Researcher: The target is a BRCT domain-containing protein from Micromonosporaceae, and the site is an awkward one. A helix offers small, greasy alanines with little to grip, and acids and a lysine sit close by. A binder has to fit closely against the alanines and also answer each charge with its opposite. The target's sequence is the first below, and the 91-residue minibinder we start from is the second.
Target: MRVVVTGSVPGLSRNEGNNAVERLGGAASSSVSARTDLVVVGEGAGSKADKAAALDVRVMPADRFAALVSAYDRGDGETVRALLAHD
Starting binder: SMVVPIALEVVRRRRPRYRRLMRNAIRKGPFKSPEERLVRTFRTAMEVLADEAPEERDPELRRKMIELWEAVKKMSDEEVLALAEAVEAAQ

In silico complex, binder last:
């Protein structure tokens, strides 16, 4: 699963956001393409969010991503599944 | 600038892809105005077409797709608006 994190994620630095993608079993990438599976969009996301829209790539708000990471780190598998299933 | 003929040819030859990219991007907001919407979505479409240029088998079209994006990157919003309006009028 290829994931791009763009913009600010509550409670996480850029490096922490990318590391969290990898803890969840994803592959963090810096560029959005048609092969991207998810773009996490935070405040200040800019052109990467526009590109995700044009390519019809799944978008997740950064606050939901932060909640997903928190749930994963505490072992709450039901919450992880619920947050992933919303889209 | 000679960018208008290049844009018209690229869009004509990639019309279904261009239309899909514009339709998808327009669904996303918020936009401050119809002009901002057109400028942002058109820039994004030109970038995506340039990213896809390596897959284009015709070397002349491939070159034009890349040249178009390089030109659009340097254009002001007013210039991009005029270009995008010309392309949409030709659709």
């Amino acid at each position: 699963m290829r994931v791009v994190v763009t913009g600010s994620v509550p409670g996480l630095s850029r490096n922490e956001g990318n590391n969290a993608v990898e803890r969840l079993g994803g592959a963090a990438s810096s560029s959005v393409s048609a092969r991207t599976d998810l773009v996490v969009v935070g405040e200040g996301a800019g052109s990467k969010a526009d590109k995700a829209a044009a390519l019809d790539v799944r978008v997740m708000p950064a606050d939901r991503f932060a909640a997903l990471v928190s749930a994963y780190d505490r072992g709450d598998g039901e919450t992880v599944r619920a947050l992933l299933a919303h889209d | 600038s000679m960018v208008v003929p290049i844009a018209l040819e690229v869009v004509r030859r990639r019309r279904p892809r261009y239309r899909r990219l514009m339709r998808n991007a327009i669904r996303k907001g918020p936009f401050k105005s119809p002009e901002e919407r057109l400028v942002r979505t058109f820039r994004t479409a030109m970038e995506v077409l340039a990213d896809e240029a390596p897959e284009e088998r015709d070397p002349e079209l491939r070159r034009k797709m890349i040249e178009l994006w390089e030109a659009v990157k340097k254009m002001s919003d007013e210039e991009v608006l005029a270009l995008a309006e010309a392309v949409e009028a030709a659709q």

Modeller: Every structure and every verdict on binding here comes from calculation; nothing has been tested at the bench. In the starting model, binder helix 1 lies along the target's Ala53 and Ala54 through Leu21, Asn24, Ala25 and Lys28, and its Arg27 pairs with the target's Asp56. Binder helix 2 covers the target's Asp50, Lys51 and Leu55 with Arg40, Thr44, Glu47, Val48 and Asp51. This design is the first baseline.

Researcher: Does p.Pro16Ala/p.Ala82Lys raise, lower or preserve binding to the target?

Modeller: It preserves it, by prediction; the mutant ranks about level, and the baseline stays as it was. Binder residues 16, in helix 1, and 82, in helix 4, have no steady contact with the target before or after. That probably explains why so little changes.

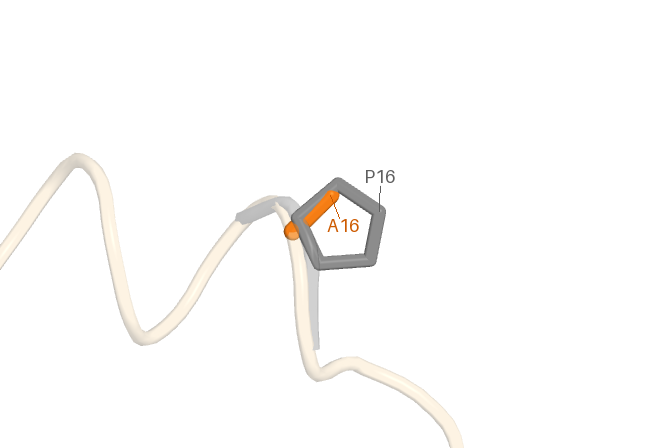
Close-up of p.Pro16Ala, with the old side chain in gray and the new one in orange; no target residue (these are drawn in blue) is close enough to appear. Each close-up shows one of several predicted models, with close polar atoms joined by dashes; the text follows the consensus of the predictions, so the two can differ.

Researcher: What does p.Leu21Pro/p.Glu47Gln do to binding?

Modeller: It weakens predicted binding by a large margin, so the baseline stands. Leu21, in helix 1, packs against the target's Ala54, while Glu47, in helix 2, lies on the target's Lys51 and forms a salt bridge with it. The mutant yields no pose that can be trusted. Proline tends to break helices and glutamine has no charge to offer Lys51, so either mutation may be at fault; the pair doesn't separate them.

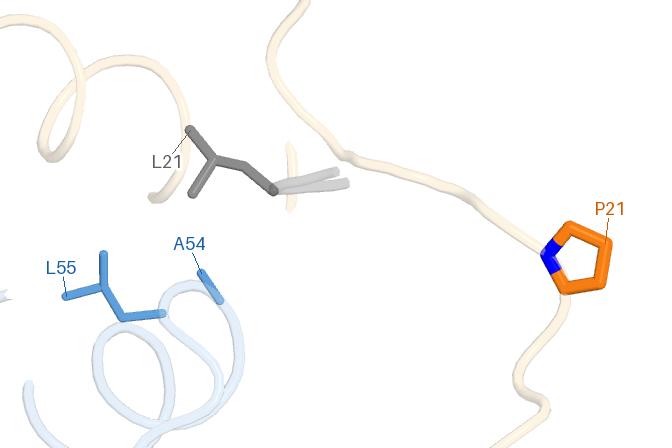
Close-up of p.Leu21Pro, laid onto the earlier design's pose, with the target's Ala54 and Leu55.

Researcher: With p.Arg17Gly/p.Arg27Thr, is binding tightened or loosened?

Modeller: Loosened, by the look of the prediction, and plainly so; the baseline is unchanged. Both residues are in helix 1. Arg17 only grazes the target's Leu55, but Arg27 forms a salt bridge with the target's Asp56. Neither replacement keeps a steady contact. The lost charge pairing is a likely reason, though the two mutations were not tried apart.

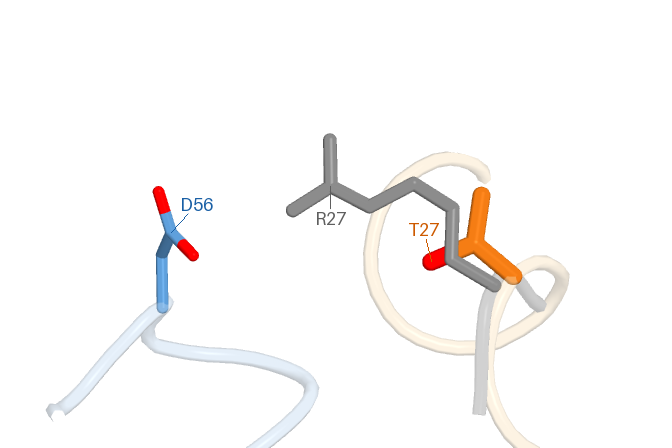
Close-up of p.Arg27Thr, with the target's Asp56.

Researcher: Does p.Pro16Ala/p.Pro30Lys make this a better or a worse binder?

Modeller: A better one, the model predicts, by a clear step, and this mutant becomes the baseline. Neither Ala16 nor Lys30, which sits in the loop after helix 1, touches the target steadily. What appears instead is a salt bridge from the binder's Lys28 to the target's Asp56. Since p.Pro16Ala also featured in the earlier mutant that ranked level, p.Pro30Lys may matter more, but it was never tried alone, and the contacts don't show how it would act.

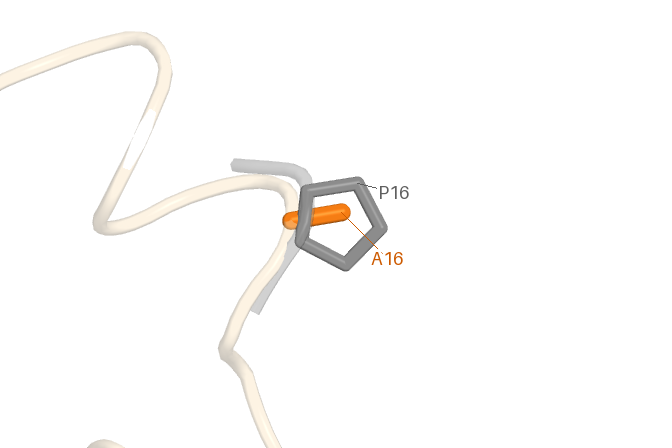
Close-up of p.Pro16Ala in this second pairing; no target residue is close enough to be drawn.

Researcher: Does the p.Thr44Arg mutant retain less affinity for the target than the baseline?

Modeller: Yes, far less is predicted, and the baseline holds. Thr44, in the middle of helix 2, packs on the target's Asp50 and Lys51. With arginine there, the model no longer finds a dependable pose. The spot perhaps needs threonine's compact, partly greasy side chain, which a long charged one cannot imitate.

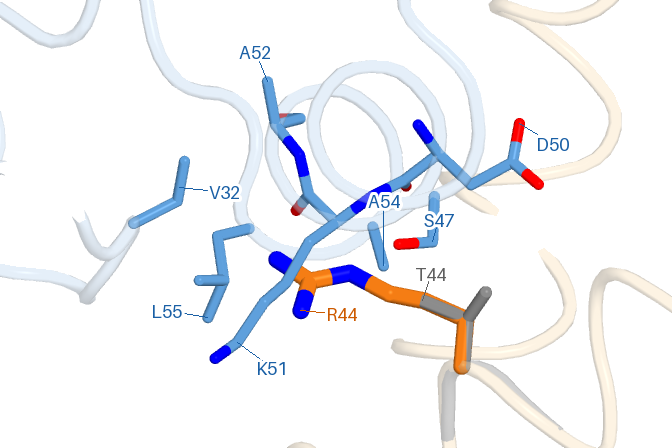
Close-up of p.Thr44Arg, laid onto the earlier design's pose, with the target's Val32, Ser47, Asp50, Lys51, Ala52, Ala54 and Leu55.

Researcher: Suppose we introduce p.Arg40Asn. What happens to binding?

Modeller: Predicted binding decreases sharply, so the baseline is kept. Arg40, in helix 2, forms a salt bridge with the target's Asp50; Asn40 makes no steady contact at all. Asparagine is shorter and uncharged, so the likely cost is the pairing with that acid.

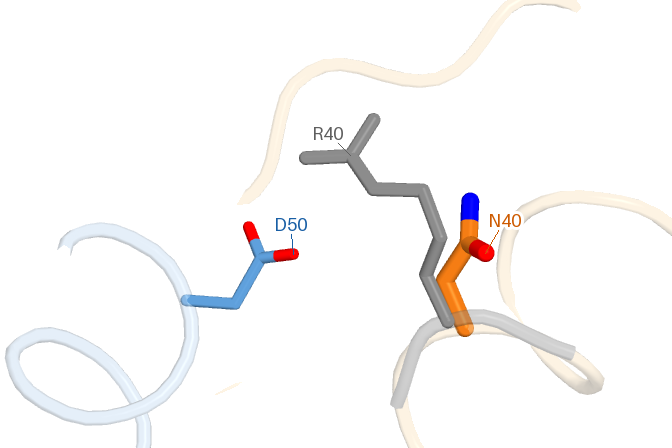
Close-up of p.Arg40Asn, with the target's Asp50.

Researcher: Does p.Asn24Phe/p.Val48Ser raise, lower or preserve binding?

Modeller: It lowers predicted binding severely, and the baseline remains. The side chain of Asn24, in helix 1, hydrogen-bonds to the backbone of the target's Ala54 and also packs on that residue. Val48, in helix 2, packs on the target's Lys51 and Leu55. The mutant's pose is too uncertain to read. Phenylalanine cannot make that hydrogen bond and serine gives up greasy surface; either loss could contribute.

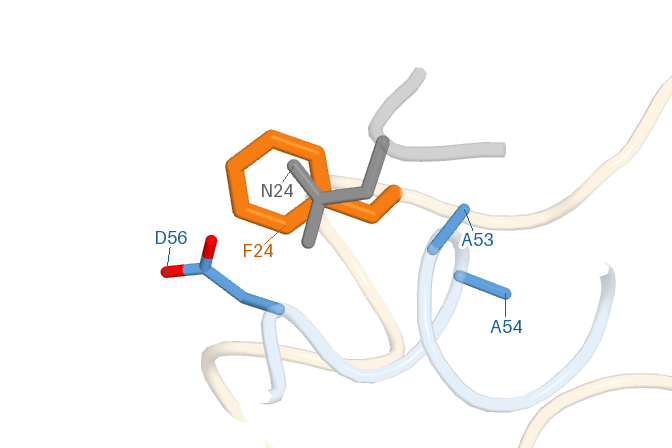
Close-up of p.Asn24Phe, with the target's Ala53, Ala54 and Asp56.

Researcher: Back at residue 40, what does p.Arg40His do to binding?

Modeller: It weakens it greatly, according to the prediction, leaving the baseline in place. The contact at stake is again the binder's salt bridge to the target's Asp50, and this time the model can't place the mutant reliably. Histidine is shorter than arginine and mostly neutral at physiological pH, so it is probably a poor stand-in, as asparagine was.

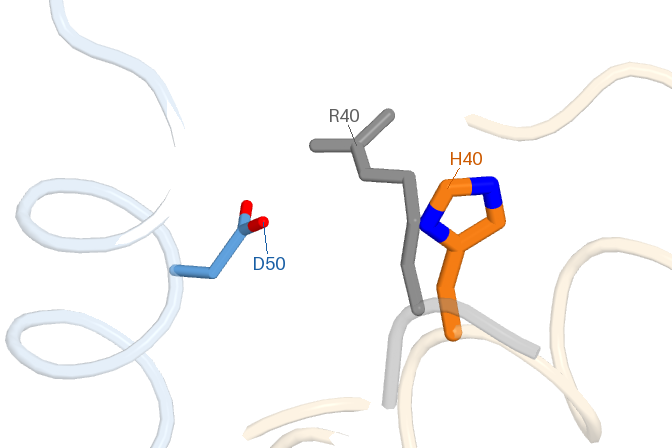
Close-up of p.Arg40His, with the target's Asp50.

Researcher: With p.Thr44Asn, is binding tightened or loosened?

Modeller: Loosened, and heavily, in the model's estimate; the baseline doesn't move. Thr44's packing on the target's Asp50 and Lys51 is put at risk once more, and no convincing pose emerges. Asparagine is close to threonine in size, so bulk alone can't explain both results here. It does lack threonine's methyl group, which may be what the two replacements have in common.

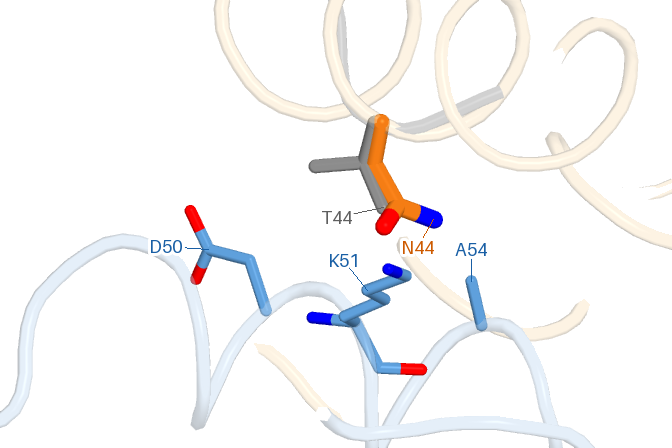
Close-up of p.Thr44Asn, laid onto the earlier design's pose, with the target's Asp50, Lys51 and Ala54.

Researcher: Does p.Ala25Val/p.Thr44Lys give a better or a worse binder?

Modeller: A much worse one, by prediction, so the baseline carries on. Ala25, in helix 1, packs on the target's Ala54, and Thr44 is the helix 2 residue just discussed. The model loses confidence in the pose. Lysine, like arginine, is long and charged where threonine is compact, while valine adds bulk against Ala54. The blame can't be divided between them.

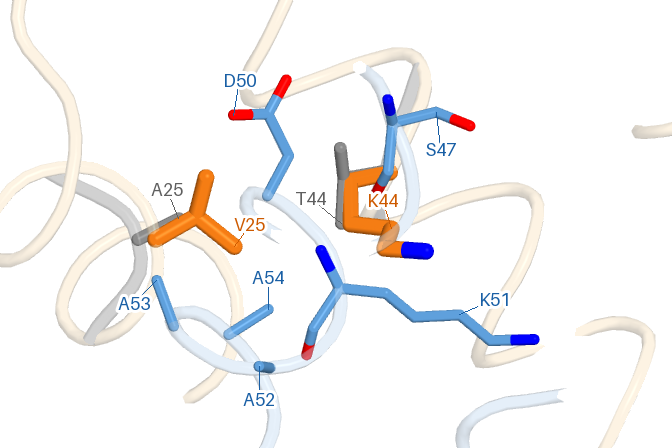
Close-up of p.Thr44Lys and p.Ala25Val, laid onto the earlier design's pose, with the target's Ser47, Asp50, Lys51, Ala52, Ala53 and Ala54.

Researcher: Does the p.Val48Lys/p.Glu52Asp mutant retain less affinity than the baseline?

Modeller: Yes, much less is expected, and the baseline stays. Both residues are in helix 2: Val48 packs on the target's Lys51 and Leu55, and Glu52 just brushes Leu55. The mutant has no well-defined pose. A lysine at 48 would bring positive charge towards the target's own Lys51, a plausible source of trouble, though p.Glu52Asp came along with it.

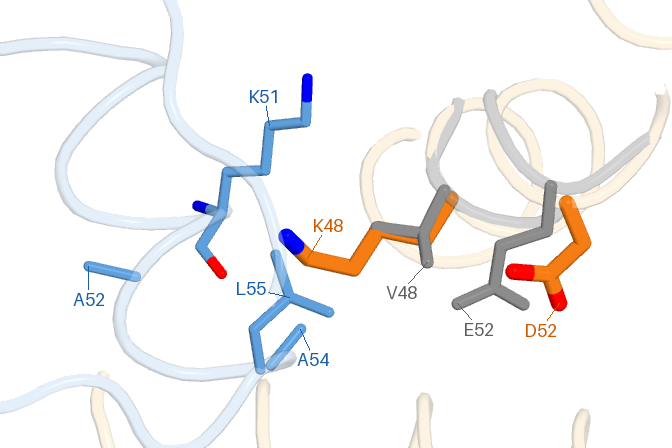
Close-up of p.Val48Lys and p.Glu52Asp, laid onto the earlier design's pose, with the target's Lys51, Ala52, Ala54 and Leu55.

Researcher: Suppose we introduce p.Glu47Leu/p.Asp51Ser. What happens to binding?

Modeller: It drops a long way in the prediction, and the baseline is retained. Glu47 and Asp51, both in helix 2, each form a salt bridge with the target's Lys51. The mutant removes both negative charges, and its pose can't be relied on. Leaving that lysine without a partner is the likely problem, but the share of each mutation is unknown.

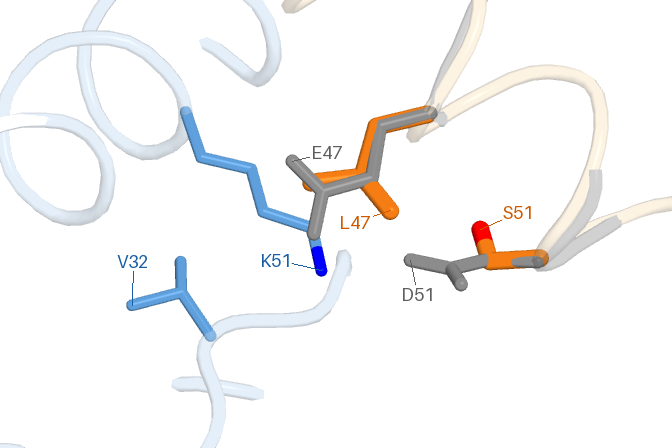
Close-up of p.Glu47Leu and p.Asp51Ser, laid onto the earlier design's pose, with the target's Val32 and Lys51.

Researcher: Does p.Gly29Leu raise, lower or preserve binding?

Modeller: It raises it, the model predicts, by a clear step, and the mutant becomes the new baseline, on top of p.Pro16Ala/p.Pro30Lys. Gly29, in the loop after helix 1, has no steady contact with the target. Leu29 packs on the target's Asp50 and Ala53. The gain probably comes from that added greasy contact, and here a single mutation accounts for it.

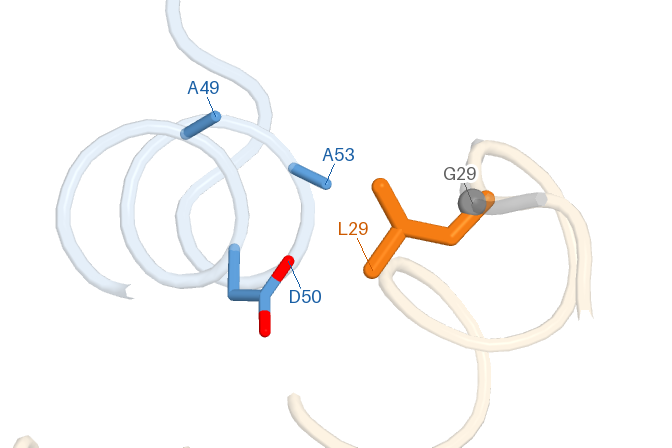
Close-up of p.Gly29Leu, with the target's Ala49, Asp50 and Ala53.

Researcher: What does p.Asn24Met/p.Asp51Leu do to binding?

Modeller: It weakens predicted binding drastically; the baseline with Leu29 stays. Asn24 hydrogen-bonds to the backbone of the target's Ala54, and Asp51 pairs with the target's Lys51. Methionine and leucine can do neither job through their side chains, which may be why the pose becomes unreliable. Which loss weighs more is open.

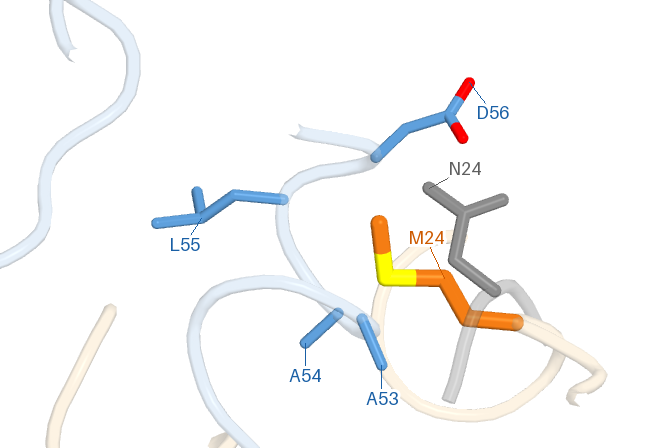
Close-up of p.Asn24Met, laid onto the earlier design's pose, with the target's Ala53, Ala54, Leu55 and Asp56.

Researcher: With p.Asn24Asp/p.Arg27His, is binding tightened or loosened?

Modeller: Loosened, by a wide margin in the prediction, so the baseline persists. Arg27 no longer has a steady contact in this baseline, where the binder's Lys28 pairs with the target's Asp56. Asn24 still holds the backbone of the target's Ala54. Aspartate swaps its neutral amide for a negative charge, a possible cause, but the pose is too doubtful to confirm it and p.Arg27His is a second change.

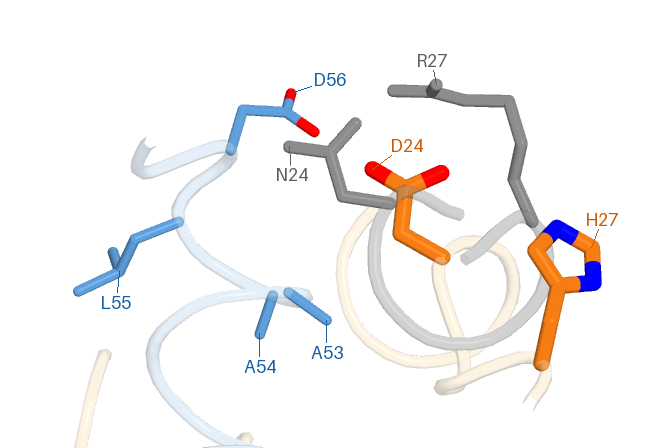
Close-up of p.Asn24Asp and p.Arg27His, with the target's Ala53, Ala54, Leu55 and Asp56.

Researcher: Does p.Leu21Asp/p.Leu29Ile make a better or a worse binder?

Modeller: A far worse one, by prediction, and the baseline is kept. Leu21 packs on the target's Ala54, and Leu29 on the target's Asp50 and Ala53. No trustworthy pose comes out. Putting a charged aspartate against an alanine is the harsher change on chemical grounds, while isoleucine remains greasy, but nothing here tests isoleucine alone.

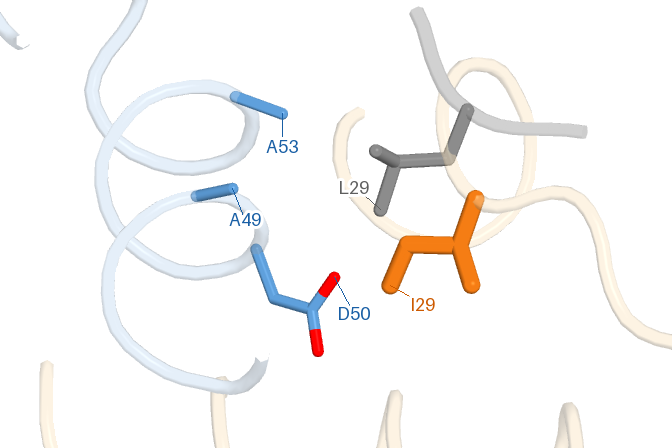
Close-up of p.Leu29Ile, with the target's Ala49, Asp50 and Ala53.

Researcher: Which design is the overall best, then?

Modeller: The one carrying p.Pro16Ala/p.Gly29Leu/p.Pro30Lys, which is predicted to bind far better than the starting design.
Final binder: SMVVPIALEVVRRRRARYRRLMRNAIRKLKFKSPEERLVRTFRTAMEVLADEAPEERDPELRRKMIELWEAVKKMSDEEVLALAEAVEAAQ

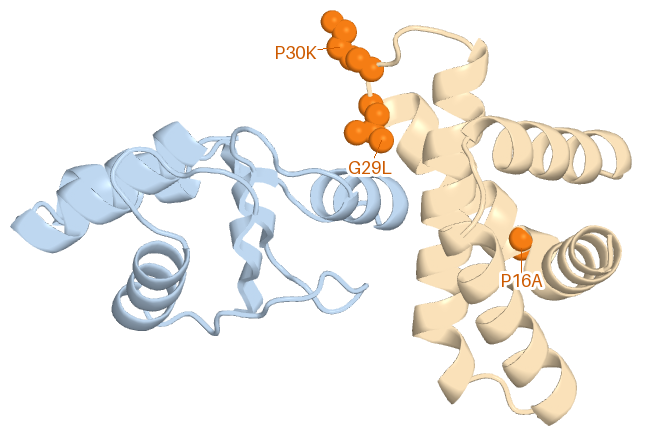
The whole final complex, with the target in pale blue, the binder in pale orange, and the side chains that differ from the start as orange spheres.

Researcher: What does this target want from a binder?

Modeller: The predictions favor a close, greasy fit against the target's alanines: Leu21 and Ala25 on Ala54, and Leu29 reaching Asp50 and Ala53. Leu29 has the clearest support, because it was added alone. Asn24 looks worth keeping for its hydrogen bond to the backbone of Ala54, as phenylalanine, methionine and aspartate all fared badly there, though always with a second mutation.

On helix 2, the predictions favor arginine at 40 to face the target's Asp50, and threonine at 44; single mutations support both. They also favor acids at 47 and 51 around the target's Lys51, with greasy valine at 48, but those positions were only changed in pairs. A positive charge near the target's Asp56 seems useful too, and Lys28 supplies it in the final model.

What to avoid is losing a charge that has a partner, placing a long charged side chain at 44, or putting proline or a charge at 21, with the caution that 21 was never changed alone. Loop positions that touch nothing look like the better places to explore: both predicted gains include a change there.